# Fitting a nanobody to RimM

A single arginine supplies the only positive side chain in this site on the ribosome maturation factor RimM from Sphingomonadaceae. Around it, small hydrophobic and polar residues spread across a helix, strands and loops.

The target sequence: MPTDKPVTLAVVAGAHGVTGEVRLKLFGEGVAALKRYRAFNDSALTVEKLREDGKGGAVARLAGVTDRNAAEALRGTLLTV

The starting nanobody (VHH): QVQLQESGGGLVQPGGSLRLSCAASGRTDGILRASWFRQAPGKEREFVAVAEVRNGNTFYADSVQGRFTVSRDDAKNTVYLQMNSLKPEDTAVYYCAILRRDSSGRLYGYWGQGTQVTVSS

This is the structural model for those sequences.
Amino acid sequence: MPTDKPVTLAVVAGAHGVTGEVRLKLFGEGVAALKRYRAFNDSALTVEKLREDGKGGAVARLAGVTDRNAAEALRGTLLTV
Amino acid sequence: QVQLQESGGGLVQPGGSLRLSCAASGRTDGILRASWFRQAPGKEREFVAVAEVRNGNTFYADSVQGRFTVSRDDAKNTVYLQMNSLKPEDTAVYYCAILRRDSSGRLYGYWGQGTQVTVSS
Repeated sequence: MPTDKPVTLAVVAGAHGVTGEVRLKLFGEGVAALKRYRAFNDSALTVEKLREDGKGGAVARLAGVTDRNAAEALRGTLLTV
Repeated sequence: QVQLQESGGGLVQPGGSLRLSCAASGRTDGILRASWFRQAPGKEREFVAVAEVRNGNTFYADSVQGRFTVSRDDAKNTVYLQMNSLKPEDTAVYYCAILRRDSSGRLYGYWGQGTQVTVSS
């Protein structure tokens, strides 16, 4: 087990639309790291698509998240590496 | 499928405490996280707290940090929300939600029907 603590890059702020995309609130250097990494939370979450929203946040498609109910249930999830 | 039943709501005075429960039944393997949300009259539903199953991590909305505690009892398939130092602003219907991953990797969100919490003198 590594002794370093996970680095938090974003938090899911809620659902975006009805097809399962999520809106992310980004911390610090989160945009750059989100673009470099595909898997988060010990590979529990995979980002398939990512676009910046132009306001310091992003919209992401997470693998397996295909409707609003699942996307909303993810609100509050921290994306860590 | 997963069925969720919230309980423990009620009327309480400011400064009081309540403990909400959310019992999960049905297909309970693959649960990744359990969350609490709330919706006050005339407002959009908002996030309150979440417990991640794999790592035990918790996260809270700023408005409840330090007053509310989320926990799980895996043996009973139940998630709890301990609410202390309640304020009138905490008045809402409280919902639990569970995120479950099936064997194909698809994620499903399941939601309860809610339990009313009223904080009033």

Every structure and binding effect described here is computed rather than measured. Numbering runs sequentially along each chain, without an antibody scheme. Substitutions are always in the binder, and each mutant is compared with its parent, the best design so far.

## CDR3 and the target helix

Binder Gly109, in CDR3, lightly brushes target Asn69, Ala70 and Ala73. Does p.Gly109Tyr make this a weaker binder? Yes, it is predicted to be much weaker, with no reliable bound arrangement. A tyrosine ring probably needs more room than the helix leaves.

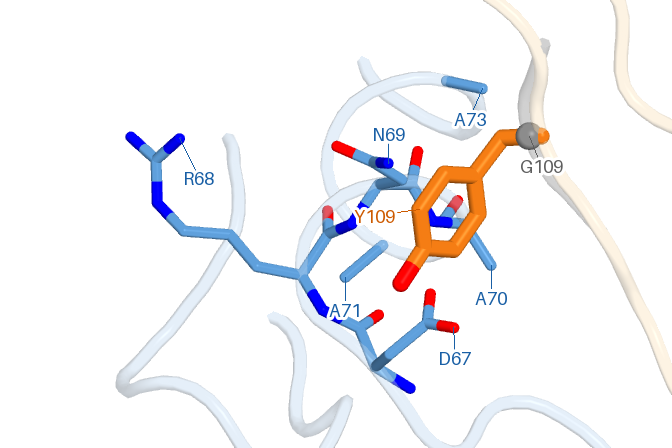
Here p.Gly109Tyr is laid onto the parent's pose near target Asn69, Ala70 and Ala73, with the old side chain gray, the new one orange and target residues blue. In every panel, a dashed line is a polar contact in that particular model; the text goes by what most predictions agree on, which may be fewer bonds.

Binder Phe59, in CDR2, rests against target Val11, Gly76 and Leu78. What is the expected effect of changing it along with that glycine, in p.Phe59Leu/p.Gly109Asn? Binding is expected to drop sharply, and the mutant's placement is uncertain. Even asparagine may crowd the helix, although losing the ring could also matter.

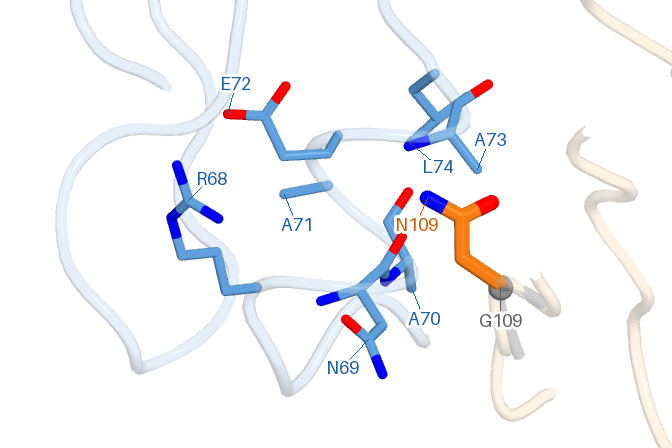
The p.Gly109Asn substitution is overlaid on the parent's pose beside target Asn69, Ala70 and Ala73.

Binder Ile98, like Gly109, grazes target Ala73. Does p.Ile98Val/p.Gly109Tyr retain, exceed or fall short of the parent's binding? It is predicted to fall far short, again without a dependable pose. Trimming a methyl group from position 98 does not rescue the tyrosine.

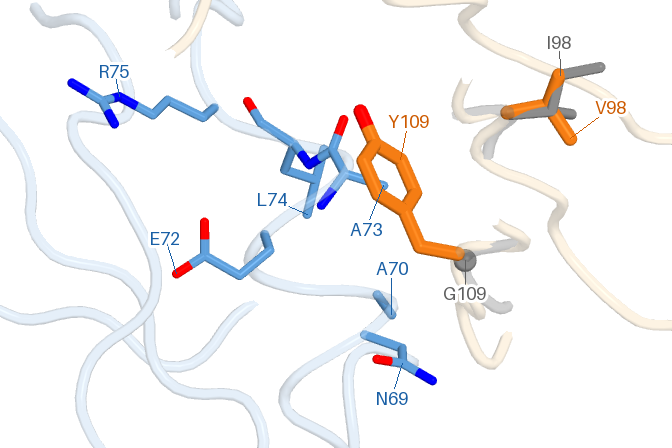
The pair p.Ile98Val/p.Gly109Tyr is overlaid on the parent's pose near target Asn69, Ala73 and Leu74.

## CDR1, CDR2 and the target strands

Binder Arg33, in CDR1, lies against target Thr77 and hydrogen-bonds to it. Does p.Arg33Phe weaken binding? No, predicted binding is in fact stronger, and this mutant becomes the parent.

Phe33 nestles against target Leu45, Leu74 and Thr77, a largely hydrophobic patch that plausibly suits a ring better than a charge. Binder Glu52 and Asn55 also gain hydrogen bonds to target Asn41 and Asp42, respectively. In exchange, binder Leu99 loses its packing against target Ala73, and binder Trp111 its hold on target Asn69.

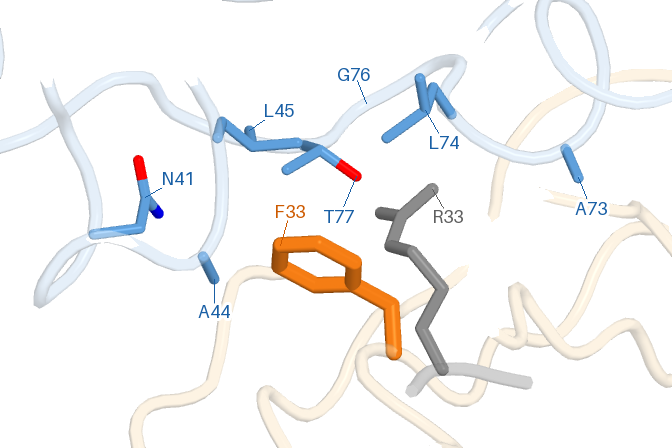
The p.Arg33Phe substitution appears with target Leu45, Leu74 and Thr77.

Binder Glu52 and Asn55 now hold those hydrogen bonds, while Phe59 touches target Leu78. What should we expect from p.Glu52Tyr/p.Asn55Leu/p.Phe59Met? Binding is expected to diminish greatly, and no convincing complex emerges. Replacing both polar partners of the target's Asn41–Asp42 loop may be responsible, but the three effects cannot be separated.

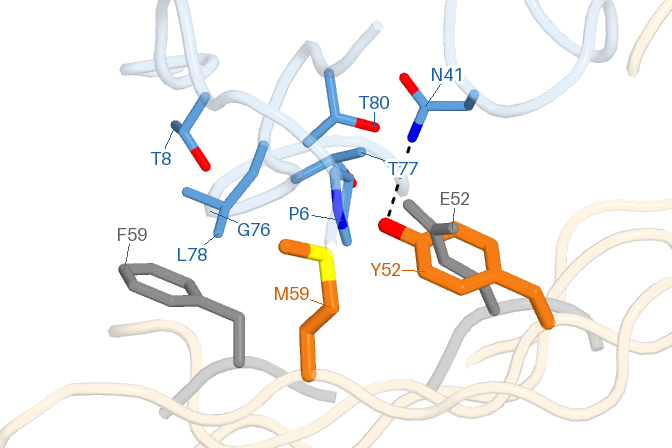
The substitutions p.Glu52Tyr/p.Phe59Met appear near target Asn41, Thr77 and Leu78.

With binder Phe33 on the hydrophobic patch and Glu52 on target Asn41, does p.Phe33Leu/p.Glu52Asn match, beat or trail the parent? It trails far behind in predicted binding and cannot be placed reliably. Leucine may cover the patch less fully, and asparagine may be too short to replace glutamate.

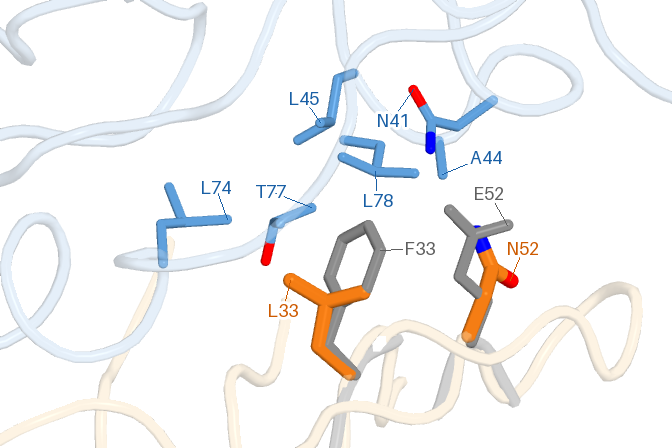
The pair p.Phe33Leu/p.Glu52Asn is laid onto the parent's pose near target Asn41, Leu45 and Leu74.

## CDR3 and the target backbone

Binder Arg101 hydrogen-bonds to the backbone of target Ala44, and in this parent the backbone of binder Gly109 bonds to target Asn69. Does changing both along with Phe33, in p.Phe33Leu/p.Arg101Ile/p.Gly109Val, give a weaker binder? Yes, a far weaker one by prediction, with no trustworthy pose. Isoleucine cannot supply arginine's side-chain bond, and valine may crowd the helix.

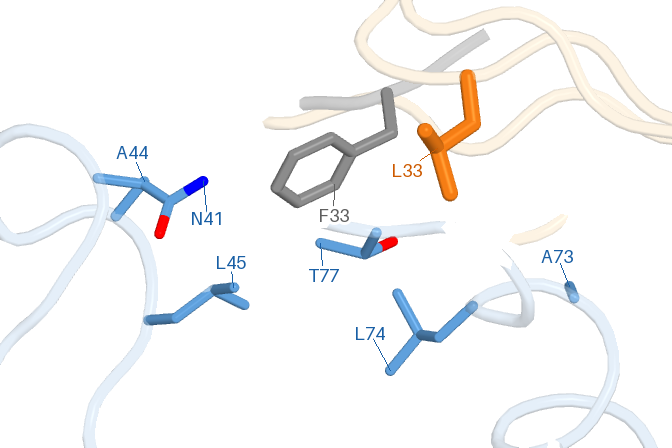
The p.Phe33Leu substitution is shown with target Leu45, Leu74 and Thr77.

Binder Arg106 hydrogen-bonds to target Thr66 and forms a salt bridge with target Asp67, while binder Gly105 skims target Gly64. What effect is expected from p.Arg101Leu/p.Gly105Leu/p.Arg106Tyr? A large loss of binding is expected, and the pose is unresolved. Removing two arginines probably sacrifices polar contacts, and replacing glycine could strain the loop.

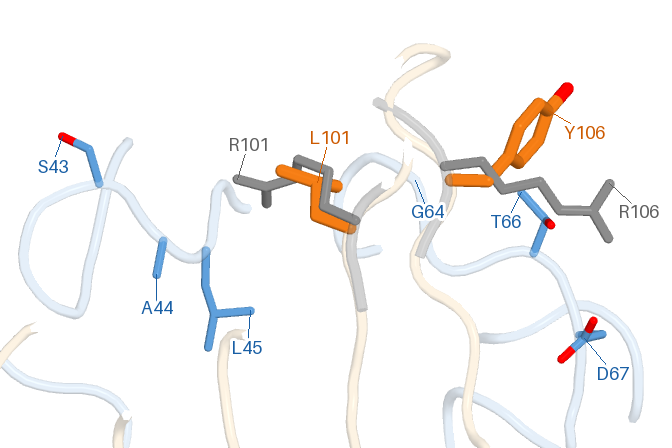
The substitutions p.Arg101Leu/p.Arg106Tyr are overlaid on the parent's pose near target Ala44, Thr66 and Asp67.

## The target's polar loop and helix face

Binder Leu32 just reaches target Ala44, near the bond between binder Glu52 and target Asn41. Does p.Leu32Ile/p.Glu52Arg retain, exceed or fall short of the parent's binding? The prediction falls far short.

Ile32 still only grazes the target. Binder Arg52 and Arg54 both gain salt bridges to target Asp42, while the hydrogen bonds from binder positions 52 and 55 disappear. The contacts do not readily explain so large a loss, but they show that extra salt bridges need not improve a design.

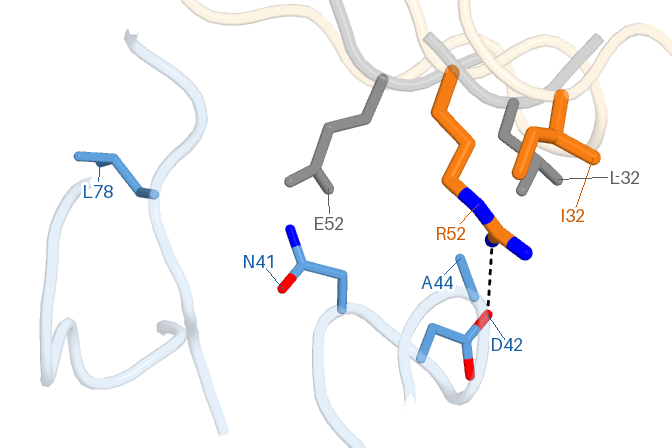
The pair p.Leu32Ile/p.Glu52Arg appears with target Asn41, Asp42 and Ala44.

Binder Ser35 makes only glancing contact with target Ala73. Does p.Ser35Leu weaken binding? Yes, severely in the prediction, and no clear pose remains. A light contact need not mean spare room, and leucine is probably too bulky here.

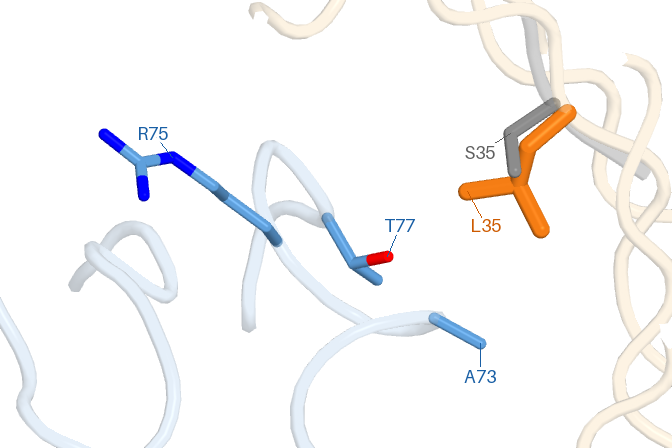
The p.Ser35Leu substitution is shown near target Ala73, Arg75 and Thr77.

Binder Ala97 also brushes target Ala73, next to the patch under Phe33. What is the expected effect of p.Phe33Val/p.Ala97Gln? Binding is expected to fall steeply, with no dependable placement. Valine may leave the patch underfilled, while glutamine may overfill the space beside the helix.

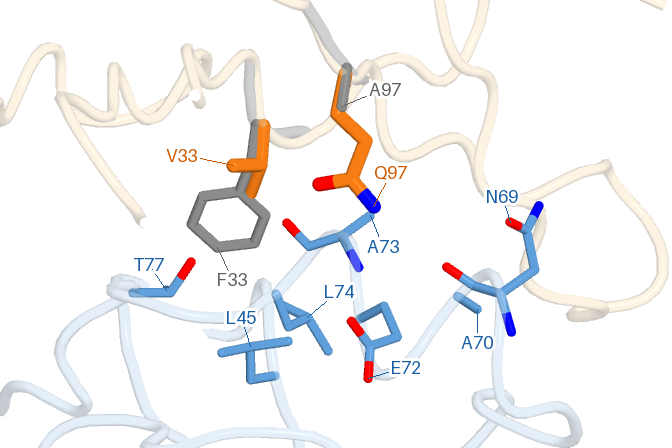
The pair p.Phe33Val/p.Ala97Gln is laid onto the parent's pose near target Leu45, Ala73 and Leu74.

Binder Leu107 lies against target Gly64 and Val65 and shares a backbone hydrogen bond with that glycine. Binder Gly109 bonds to target Asn69, whereas Gly56 has no lasting contact. Does p.Gly56Asn/p.Leu107Asn/p.Gly109Met equal, surpass or trail the parent? Its predicted binding trails badly, and its pose is uncertain. Lost hydrophobic packing at 107 and added bulk at 109 are both plausible causes.

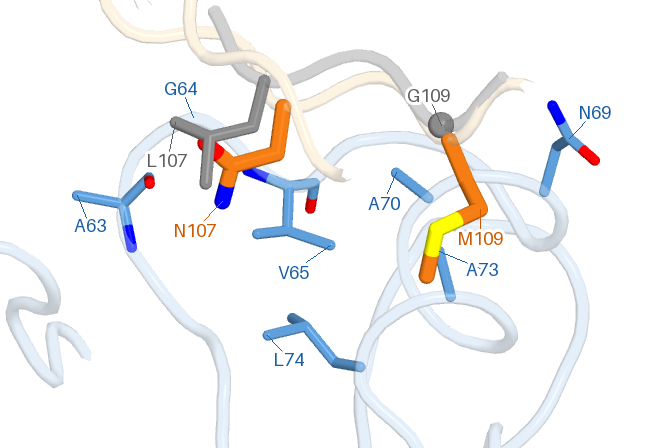
The substitutions p.Leu107Asn/p.Gly109Met are overlaid on the parent's pose near target Gly64, Val65 and Asn69.

Binder Leu32 grazes target Ala44, and binder Asn55 hydrogen-bonds to target Asp42. Is p.Leu32Asp/p.Asn55Lys a weaker binder? Yes, it is predicted to be weaker. Asp32 makes no steady contact, and Lys55 rests against target Asp42 without a hydrogen bond or salt bridge. Binder Leu99 regains target Ala73, but Leu107 loses its packing against target Gly64. The lost hydrogen bond may contribute.

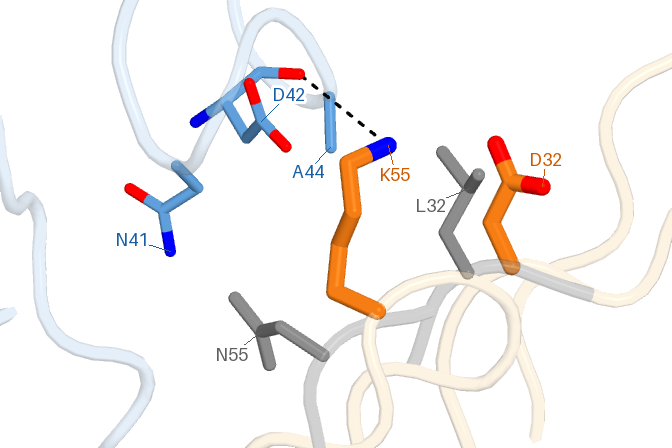
The pair p.Leu32Asp/p.Asn55Lys appears with target Asn41, Asp42 and Ala44.

## CDR2 and the edge of CDR3

Binder Val50 lightly touches target Gly76 and Thr77, and binder Tyr108 skims target Ala70. What should we expect from p.Val50Thr/p.Tyr108Ile? It is expected to enhance binding, and both substitutions are carried forward.

Thr50 grazes target Thr77, Ile108 has no persistent contact, and binder Phe59 now also leans on target Thr77. These small shifts do not clearly explain the gain, and neither substitution can be credited alone.

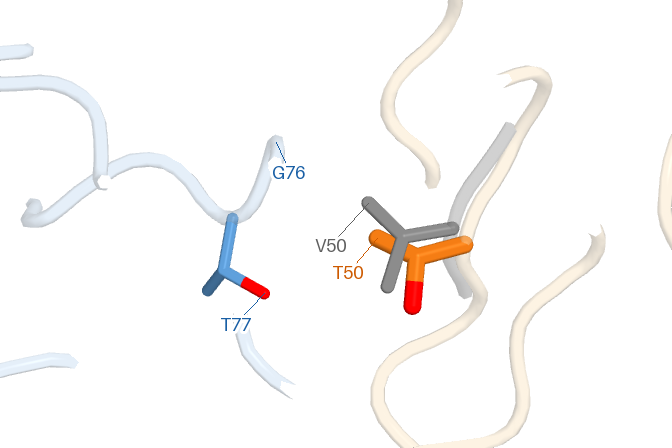
The p.Val50Thr substitution is shown beside target Gly76 and Thr77.

Binder Arg54 hydrogen-bonds to the backbone of target Asp42, binder Phe59 covers target Thr77 and Leu78, and binder Ser103 has no regular partner. Does p.Arg54Trp/p.Phe59Arg/p.Ser103Asp retain, exceed or fall short of the parent's binding? It is predicted to exceed it, and becomes the parent.

Trp54 spreads over target Asn41, Asp42 and Ala44 and hydrogen-bonds to Asp42. Arg59 still touches target Leu78 and bonds to the backbone of target Gly76, while Asp103 makes no steady contact. Broader packing and the new bonds may together outweigh the costs: binder Glu52 packs less against target Asn41 and sits near the like-charged Asp42, and binder Arg106 loses its salt bridge.

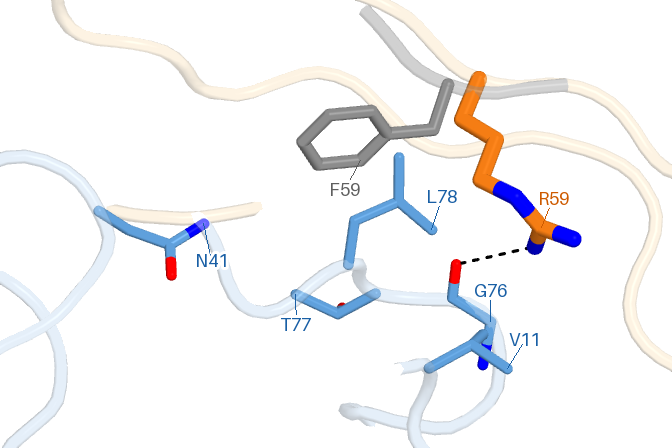
The p.Phe59Arg substitution appears with target Gly76, Thr77 and Leu78.

With binder Arg59 on target Gly76 and Leu78, and Leu107 on target Gly64 and Val65, does p.Arg59Tyr/p.Leu107Ile weaken binding? No, predicted binding is about equivalent, and the parent stays. Tyr59 keeps contact with target Leu78 and hydrogen-bonds to target Asn41 instead. Ile107 preserves leucine's contacts, and binder Leu99 regains target Ala73. Both replacements seem to do much the same job as the originals.

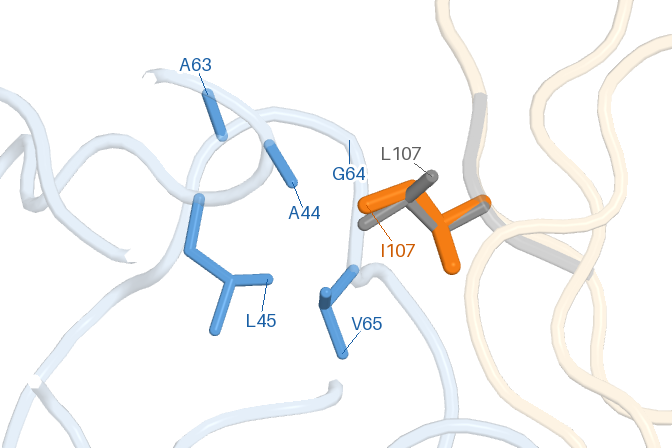
The p.Leu107Ile substitution is shown near target Gly64 and Val65.

## The whole interface

The best design carries p.Arg33Phe/p.Val50Thr/p.Arg54Trp/p.Phe59Arg/p.Ser103Asp/p.Tyr108Ile. It is predicted to bind far better than the start, with a confidently modelled interface.

Its sequence: QVQLQESGGGLVQPGGSLRLSCAASGRTDGILFASWFRQAPGKEREFVATAEVWNGNTRYADSVQGRFTVSRDDAKNTVYLQMNSLKPEDTAVYYCAILRRDDSGRLIGYWGQGTQVTVSS

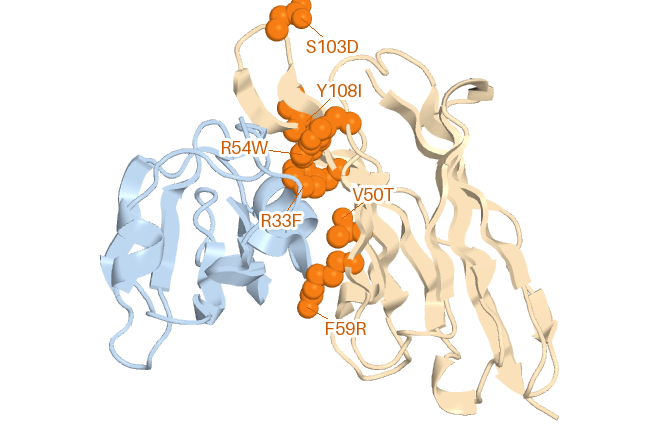
The final complex shows the target in pale blue and the binder in pale orange, with side chains that differ from the start as orange spheres.

The predictions favor phenylalanine at binder position 33, against target Leu45, Leu74 and Thr77, the only gain traced to one substitution. In CDR2 they favor Glu52 and Trp54 at the target's Asn41–Asp42 loop, and a residue at 59 that both packs and hydrogen-bonds, though these positions change only in combinations.

They also favor keeping binder Arg101 on the backbone of target Ala44, Leu99 against the helix, and leucine or isoleucine at 107. The binder's framework contributes too, with Phe37 and Phe47 against Arg75, the site's lone arginine, and Trp111 on the helix.

The predictions argue against bulk beside that helix, so binder Ser35 and Gly109 are best kept small. They also discourage stripping several polar contacts at once, or trusting a new charge simply because an opposite one lies nearby.